The target is a Cupin 2 conserved barrel domain-containing protein from Rhodobacterales.

Target sequence: MSGPTEHAGLTVDLLAELSGDTMEATIGLAGYSLRMRAIEIAPGGQIAEHDHADRPGIVTVIDGSWIEGQPSGERSFDAASLGTFRETEETVHWVYNRTEAPAIALVCDITKVE

Starting nanobody, numbered sequentially along the chain: QVQLQESGGGLVQPGGSLRLSCAASGDLSGVAIMGWYRQSPGKQRELVATINTRDGTNHVYSVKGRFTISRENAKNAWYLQMNSLKPEDTGVYYCHADRILDDQSWGQGTQVTVSS

All structures and changes in binding described here are computed predictions, not measurements.

The first mutant is N58R+D102G. In the starting binder, Asn58 of CDR2 hydrogen-bonds to the backbone of target Leu14, and Asp102 of CDR3 forms a salt bridge with target Arg55. The predicted outcome is a gain of affinity, and this mutant becomes the template for further mutation. Neither new residue makes much contact, but the backbones of binder Arg99 and Leu101 gain hydrogen bonds to target Arg37 and Arg55, respectively. A flexible glycine may let CDR3 settle against these arginines, although the two mutations are not tested separately.

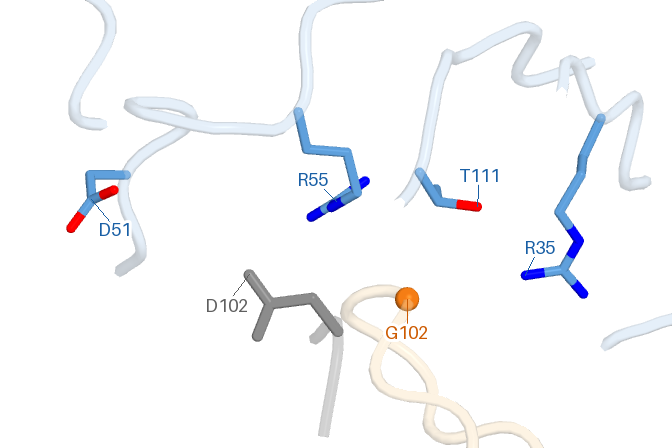
D102G, with the old residue in gray, the new one in orange, and target Arg35, Asp51, Arg55 and Thr111 in blue. Only one of the repeated predictions is pictured each time, with dashes for its possible hydrogen bonds; the text counts only contacts that most of the models share.

D98E+I100F alters CDR3, where Asp98 pairs with target Arg35, and Ile100 lies against target His7 and Leu10 while its backbone bonds to Arg37. The mutant is expected to lose affinity and is dropped. Glu98 reaches both arginines and Phe100 adds target Val12, but binder Asn52, Arg99 and Gln104 each lose a hydrogen bond. The larger side chains may displace their neighbors.

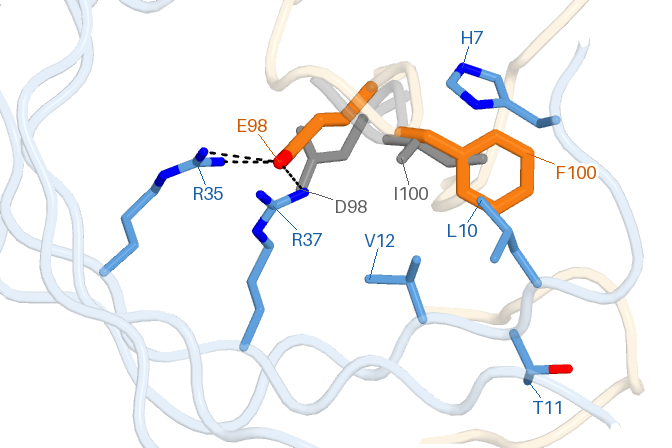
D98E+I100F with target His7, Leu10, Thr11, Val12, Arg35 and Arg37.

R58K+G102D replaces Arg58, which grazes target residues Asp13 to Leu15, and Gly102, which sits loosely by target Arg35, Arg37, Arg55 and Thr111. Predicted binding is severely impaired, and the template stands. Lys58 makes little contact, Asp102 does not recover its salt bridge, and binder Arg99 loses its backbone bond to target Arg37. This is consistent with glycine suiting the loop better than aspartate, despite the nearby positive charges.

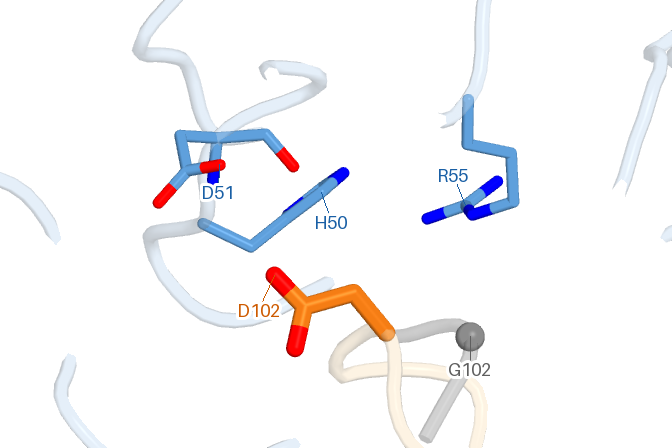
G102D, with the previous binder overlaid on the new pose, beside target His50, Asp51 and Arg55.

G56R+Q104R changes Gly56 in CDR2, which has no stable contact, and Gln104 in CDR3, which hydrogen-bonds to target Thr111 and the Lys112 backbone. Carrying both, the binder improves in modelled binding and becomes the template. Arg56 forms a salt bridge with target Asp13, while Arg104 forms one with target Glu17 and bonds to Ser33 and Thr111. These pairings with acidic strand residues plausibly outweigh repulsion between Arg104 and nearby target Arg35.

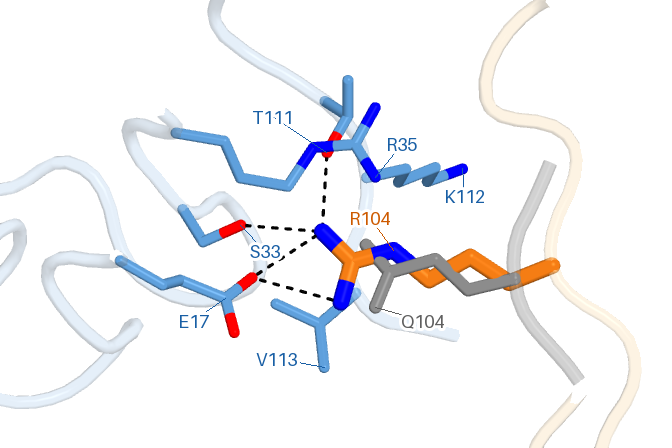
Q104R with target Glu17, Ser33, Arg35, Thr111, Lys112 and Val113.

R56N+R58E exchanges two CDR2 arginines, one paired with target Asp13 and the other now resting on target Leu15. In the prediction this hurts binding, so it is not kept. Asn56 and Glu58 only brush the target. The lost salt bridge and the added negative charge near Asp13 are both likely contributors.

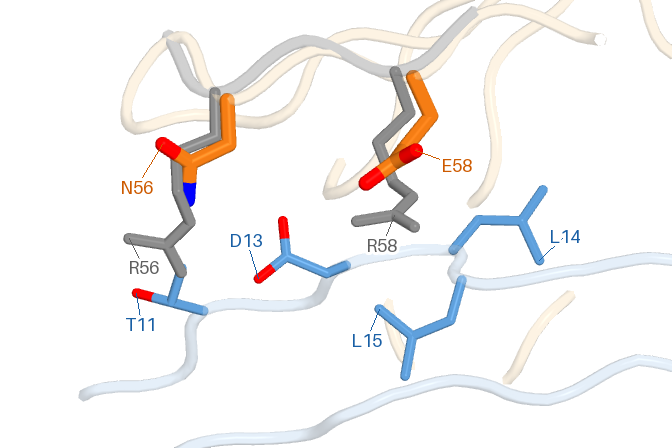
R56N+R58E with target Thr11, Asp13, Leu14 and Leu15.

N52D+R58W replaces Asn52 of CDR2, which hydrogen-bonds to target Asp13 and the Val12 backbone, along with Arg58 beside target Leu15. The computed effect is strongly unfavorable, and the template is retained. No reliable pose emerges, so contacts cannot explain the result, though an aspartate near target Asp13 could be repelled.

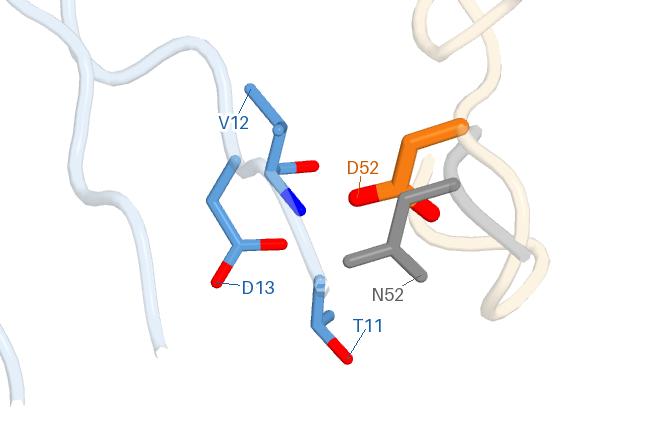
N52D with target Thr11, Val12 and Asp13.

I33V+R104Y shortens Ile33 of CDR1, which contacts target Val12 and Asp13, and replaces Arg104, the partner of target Glu17, Ser33 and Thr111. A loss of affinity is predicted, and the mutant is set aside. Val33 keeps only Val12, and Tyr104 leans on target Arg35 and Thr111 without the arginine's polar bonds. Losing those bonds may matter, as may the loss of several contacts made by binder framework residues Lys43 and Gln44.

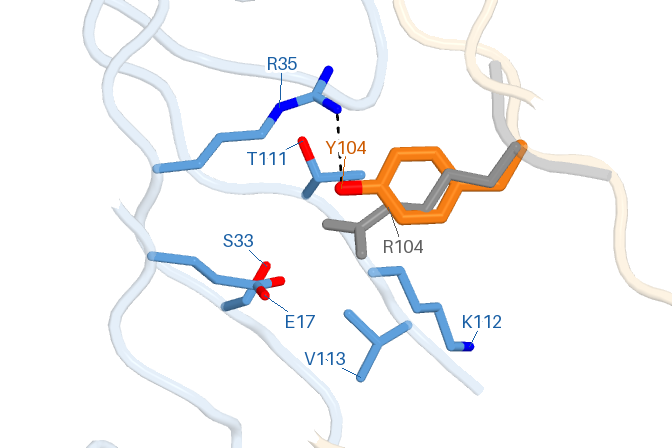
R104Y with target Glu17, Ser33, Arg35, Thr111, Lys112 and Val113.

T50D+T53Q alters CDR2, where Thr50 sits against target Leu14 and Thr53 skims target Thr11. The mutant is expected to bind far more weakly and is discarded. Gln53 gains a hydrogen bond to the backbone of target Leu10, but Asp50 scarcely reaches Leu14, and binder Leu47 loses its packing there. A carboxylate is probably costly to bury beside this hydrophobic side chain.

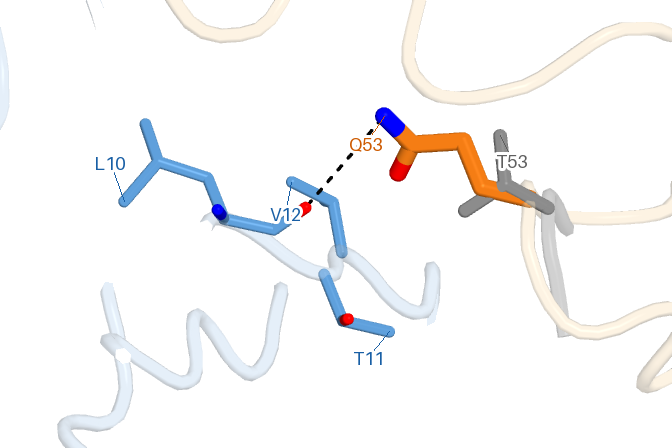
T53Q with target Leu10, Thr11 and Val12.

N52Q+R54M lengthens Asn52, which bonds to target Val12 and Asp13, and replaces Arg54 of CDR2, which lies on target Thr11. In terms of predicted binding, the mutant is greatly impaired and is not adopted. Gln52 still bonds to Asp13 but switches its backbone partner to target Leu14, Met54 finds no lasting contact, and binder Asp98 loses its salt bridge. The longer amide may fit the strand poorly, though the loss of Arg54 could matter as much.

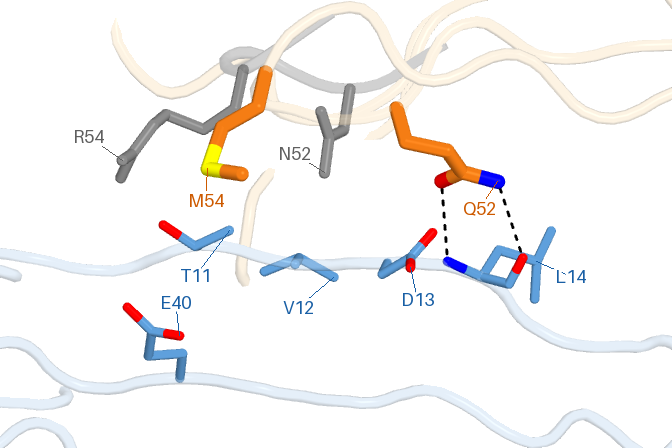
N52Q+R54M with target Thr11, Val12, Asp13, Leu14 and Glu40.

I33W+L101S changes Ile33, next to target Val12 and Asp13, and Leu101 of CDR3, which touches target His7 and His50 and bonds through its backbone to Arg55. With these mutations, the binder roughly matches the template in modelled binding and does not replace it. Trp33 covers target Val12 and Leu14, while Ser101 keeps only the backbone bond. Gains elsewhere, including a salt bridge from binder Arg45 to target Glu114, may offset the lost histidine contacts.

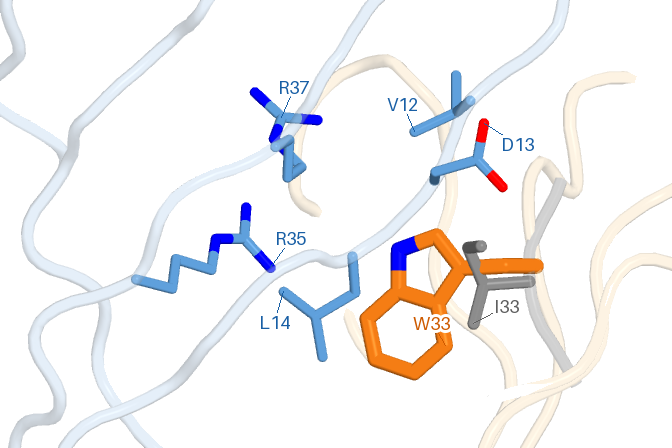
I33W with target Val12, Asp13, Leu14, Arg35 and Arg37.

R99D+L101I reverses the charge of Arg99 in CDR3, which lies marginally against target Arg37, and reshapes Leu101 beside target His7 and His50. The pair appears to help binding in the model and enters the template. Ile101 keeps His50 and the backbone bond to target Arg55, and binder Arg104 adds contacts with target Lys112 and Val113. Asp99 makes little direct contact, so any benefit from it may be electrostatic, since the loop faces several target arginines.

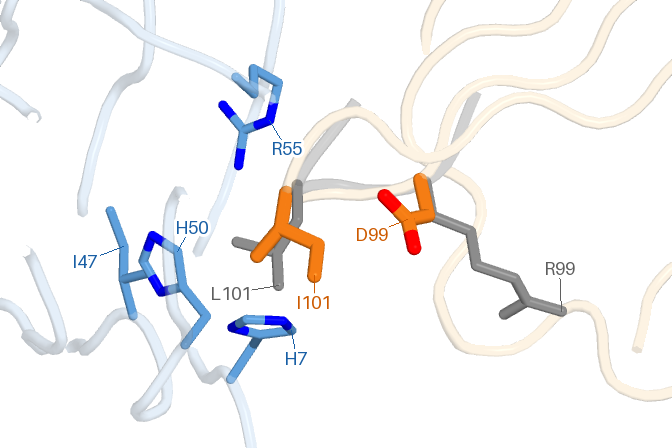
R99D+L101I with target His7, Ile47, His50 and Arg55.

I33H+I100K replaces two isoleucines, the first against target Val12 and Asp13 and the second against target His7 and Leu10. The computed effect is unfavorable, leaving the template unchanged. His33 contacts target Val12 and Leu14, and Lys100 retains the packing but loses the backbone bond to target Arg37. Binder Asn52 and Arg56 release Asp13, which pairs with binder Arg58 instead. A positive charge near Arg37 may add to the cost.

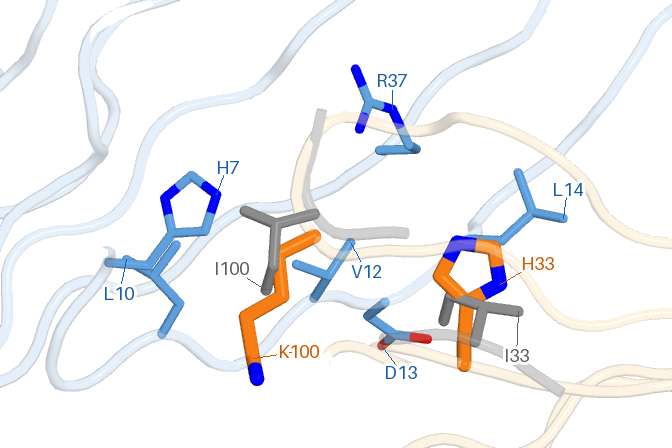
I33H+I100K with target His7, Leu10, Val12, Asp13, Leu14 and Arg37.

I33F+R56G enlarges Ile33, beside target Val12 and Asp13, and removes the arginine paired with Asp13. The prediction is a loss of affinity, so neither mutation is kept. Phe33 reaches target Val12, Leu14 and Arg37, Gly56 makes no stable contact, and binder Arg58 takes over the salt bridge. Binder Arg104 and Trp106 lose packing with target Val113, suggesting a shift that extends across the interface.

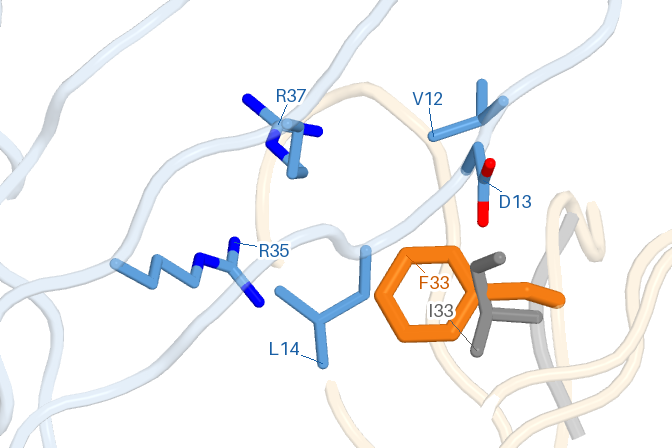
I33F with target Val12, Asp13, Leu14, Arg35 and Arg37.

R58N+D98L restores the original asparagine in place of Arg58, which rests on target Leu15, and replaces Asp98, the partner of target Arg35. The mutant is expected to have about the same affinity, and the template stays. Both new residues make only faint contact. Neither Arg58 nor the Asp98 salt bridge thus seems essential, which points indirectly to Gly102 as the source of the first predicted gain.

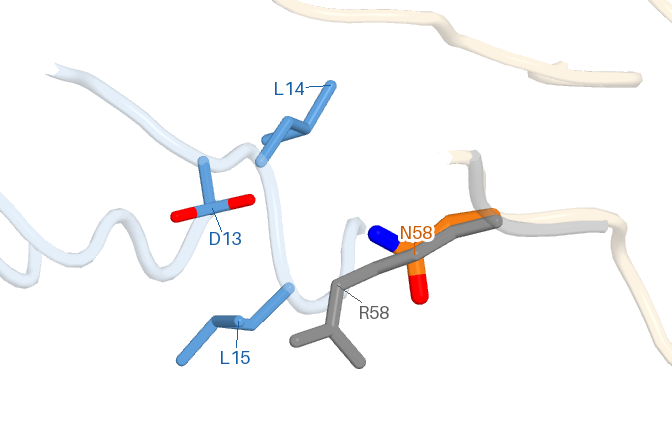
R58N with target Asp13, Leu14 and Leu15.

R56Y+I100H replaces Arg56, paired with target Asp13, and Ile100, which contacts target His7, Leu10 and Arg37. Predicted binding is essentially unchanged, and the template is kept. Tyr56 only grazes Asp13, while His100 holds on to His7 and Leu10. Binder Arg58 again pairs with Asp13 and may compensate, but that switch also occurs in mutants predicted to be weaker, so the contacts do not fully explain this tolerance.

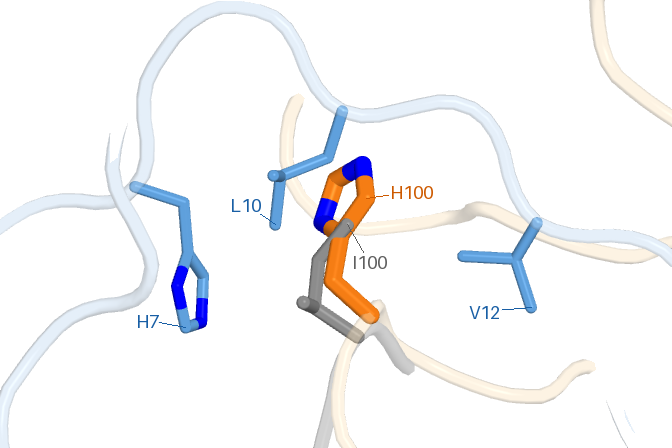
I100H with target His7, Leu10 and Val12.

N52R+R54H changes Asn52, bonded to target Val12 and Asp13, and Arg54, bonded to target Thr11. Carrying these mutations, the binder falls far below the template in modelled binding and is dropped. Arg52 forms a salt bridge with Asp13 but lacks the bond to the Val12 backbone, His54 has no stable partner, and binder Arg104 loses several contacts. Charge pairing apparently cannot replace the original hydrogen bonds along this strand.

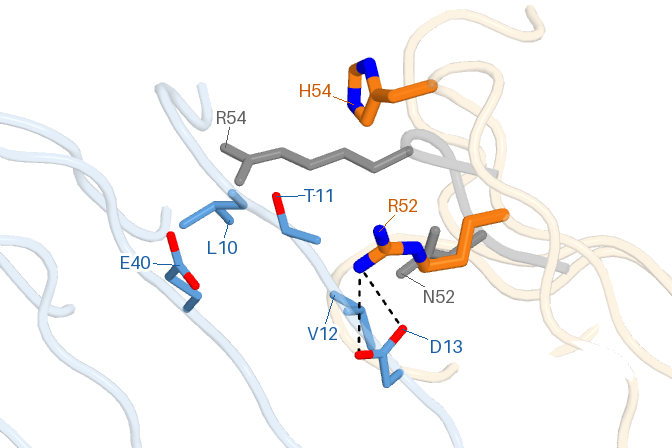
N52R+R54H with target Leu10, Thr11, Val12, Asp13 and Glu40.

I101A+R104Q trims Ile101, which touches target His50 and Arg55, and reverts Arg104, which engages target Glu17, Ser33 and residues Thr111 to Val113. The pair appears to hurt binding in the model and is not retained. Ala101 preserves both contacts, whereas Gln104 keeps only the bonds to target Thr111 and Lys112. As with Tyr104, loss of the Glu17 salt bridge is a plausible cause.

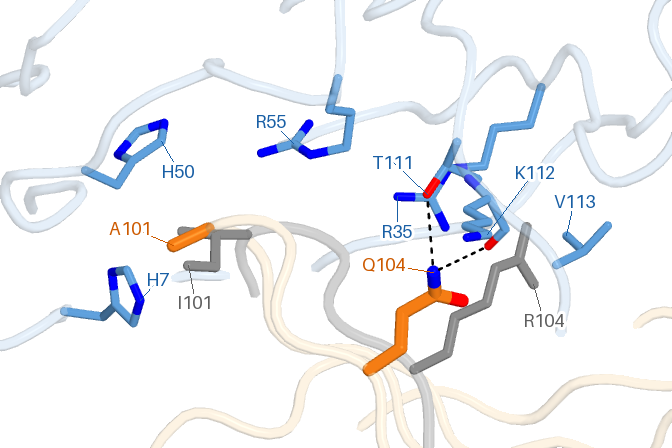
I101A+R104Q with target His7, Arg35, His50, Arg55, Thr111, Lys112 and Val113.

The best design overall carries G56R+N58R+R99D+L101I+D102G+Q104R. It is predicted to bind far better than the starting nanobody, and its interface is modelled with confidence.

Final sequence: QVQLQESGGGLVQPGGSLRLSCAASGDLSGVAIMGWYRQSPGKQRELVATINTRDRTRHVYSVKGRFTISRENAKNAWYLQMNSLKPEDTGVYYCHADDIIGDRSWGQGTQVTVSS

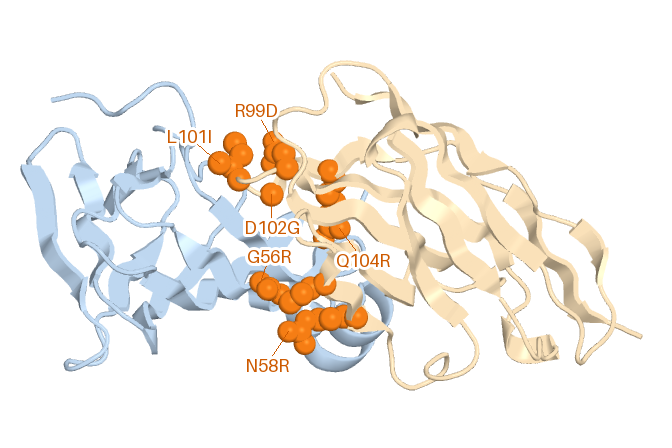
The final complex, with the target in pale blue, the binder in pale orange, and side chains that differ from the start as orange spheres.

The predictions favor a binder that follows the target strand from Leu10 to Leu15 and complements the surrounding charges, although paired mutations leave each positional preference an inference. Along that strand, they favor a short amide at binder position 52, Arg54 against target Thr11, and uncharged packing from binder Ile33, Leu47 and Thr50 around target Val12 and Leu14. An arginine at binder position 56 or 58 can pair with target Asp13. In CDR3, they favor isoleucine at 100 and 101 near the target histidines, aspartate at 99 and glycine at 102 facing the target arginines, and Arg104 reaching target Glu17. Binder framework residues Tyr37, Gln44, Arg45 and Trp106 complete the interface, though they are never varied.

Binder positions 33, 56, 58, 98, 100 and 101 tolerate some substitutions in particular pairs. The changes to avoid are replacing Asn52, placing acidic residues at 50, 58 or 102, putting lysine or phenylalanine at 100, and giving up Arg54 or Arg104. An added salt bridge or larger side chain is not predicted to help by itself, since several such gains come with lost contacts elsewhere.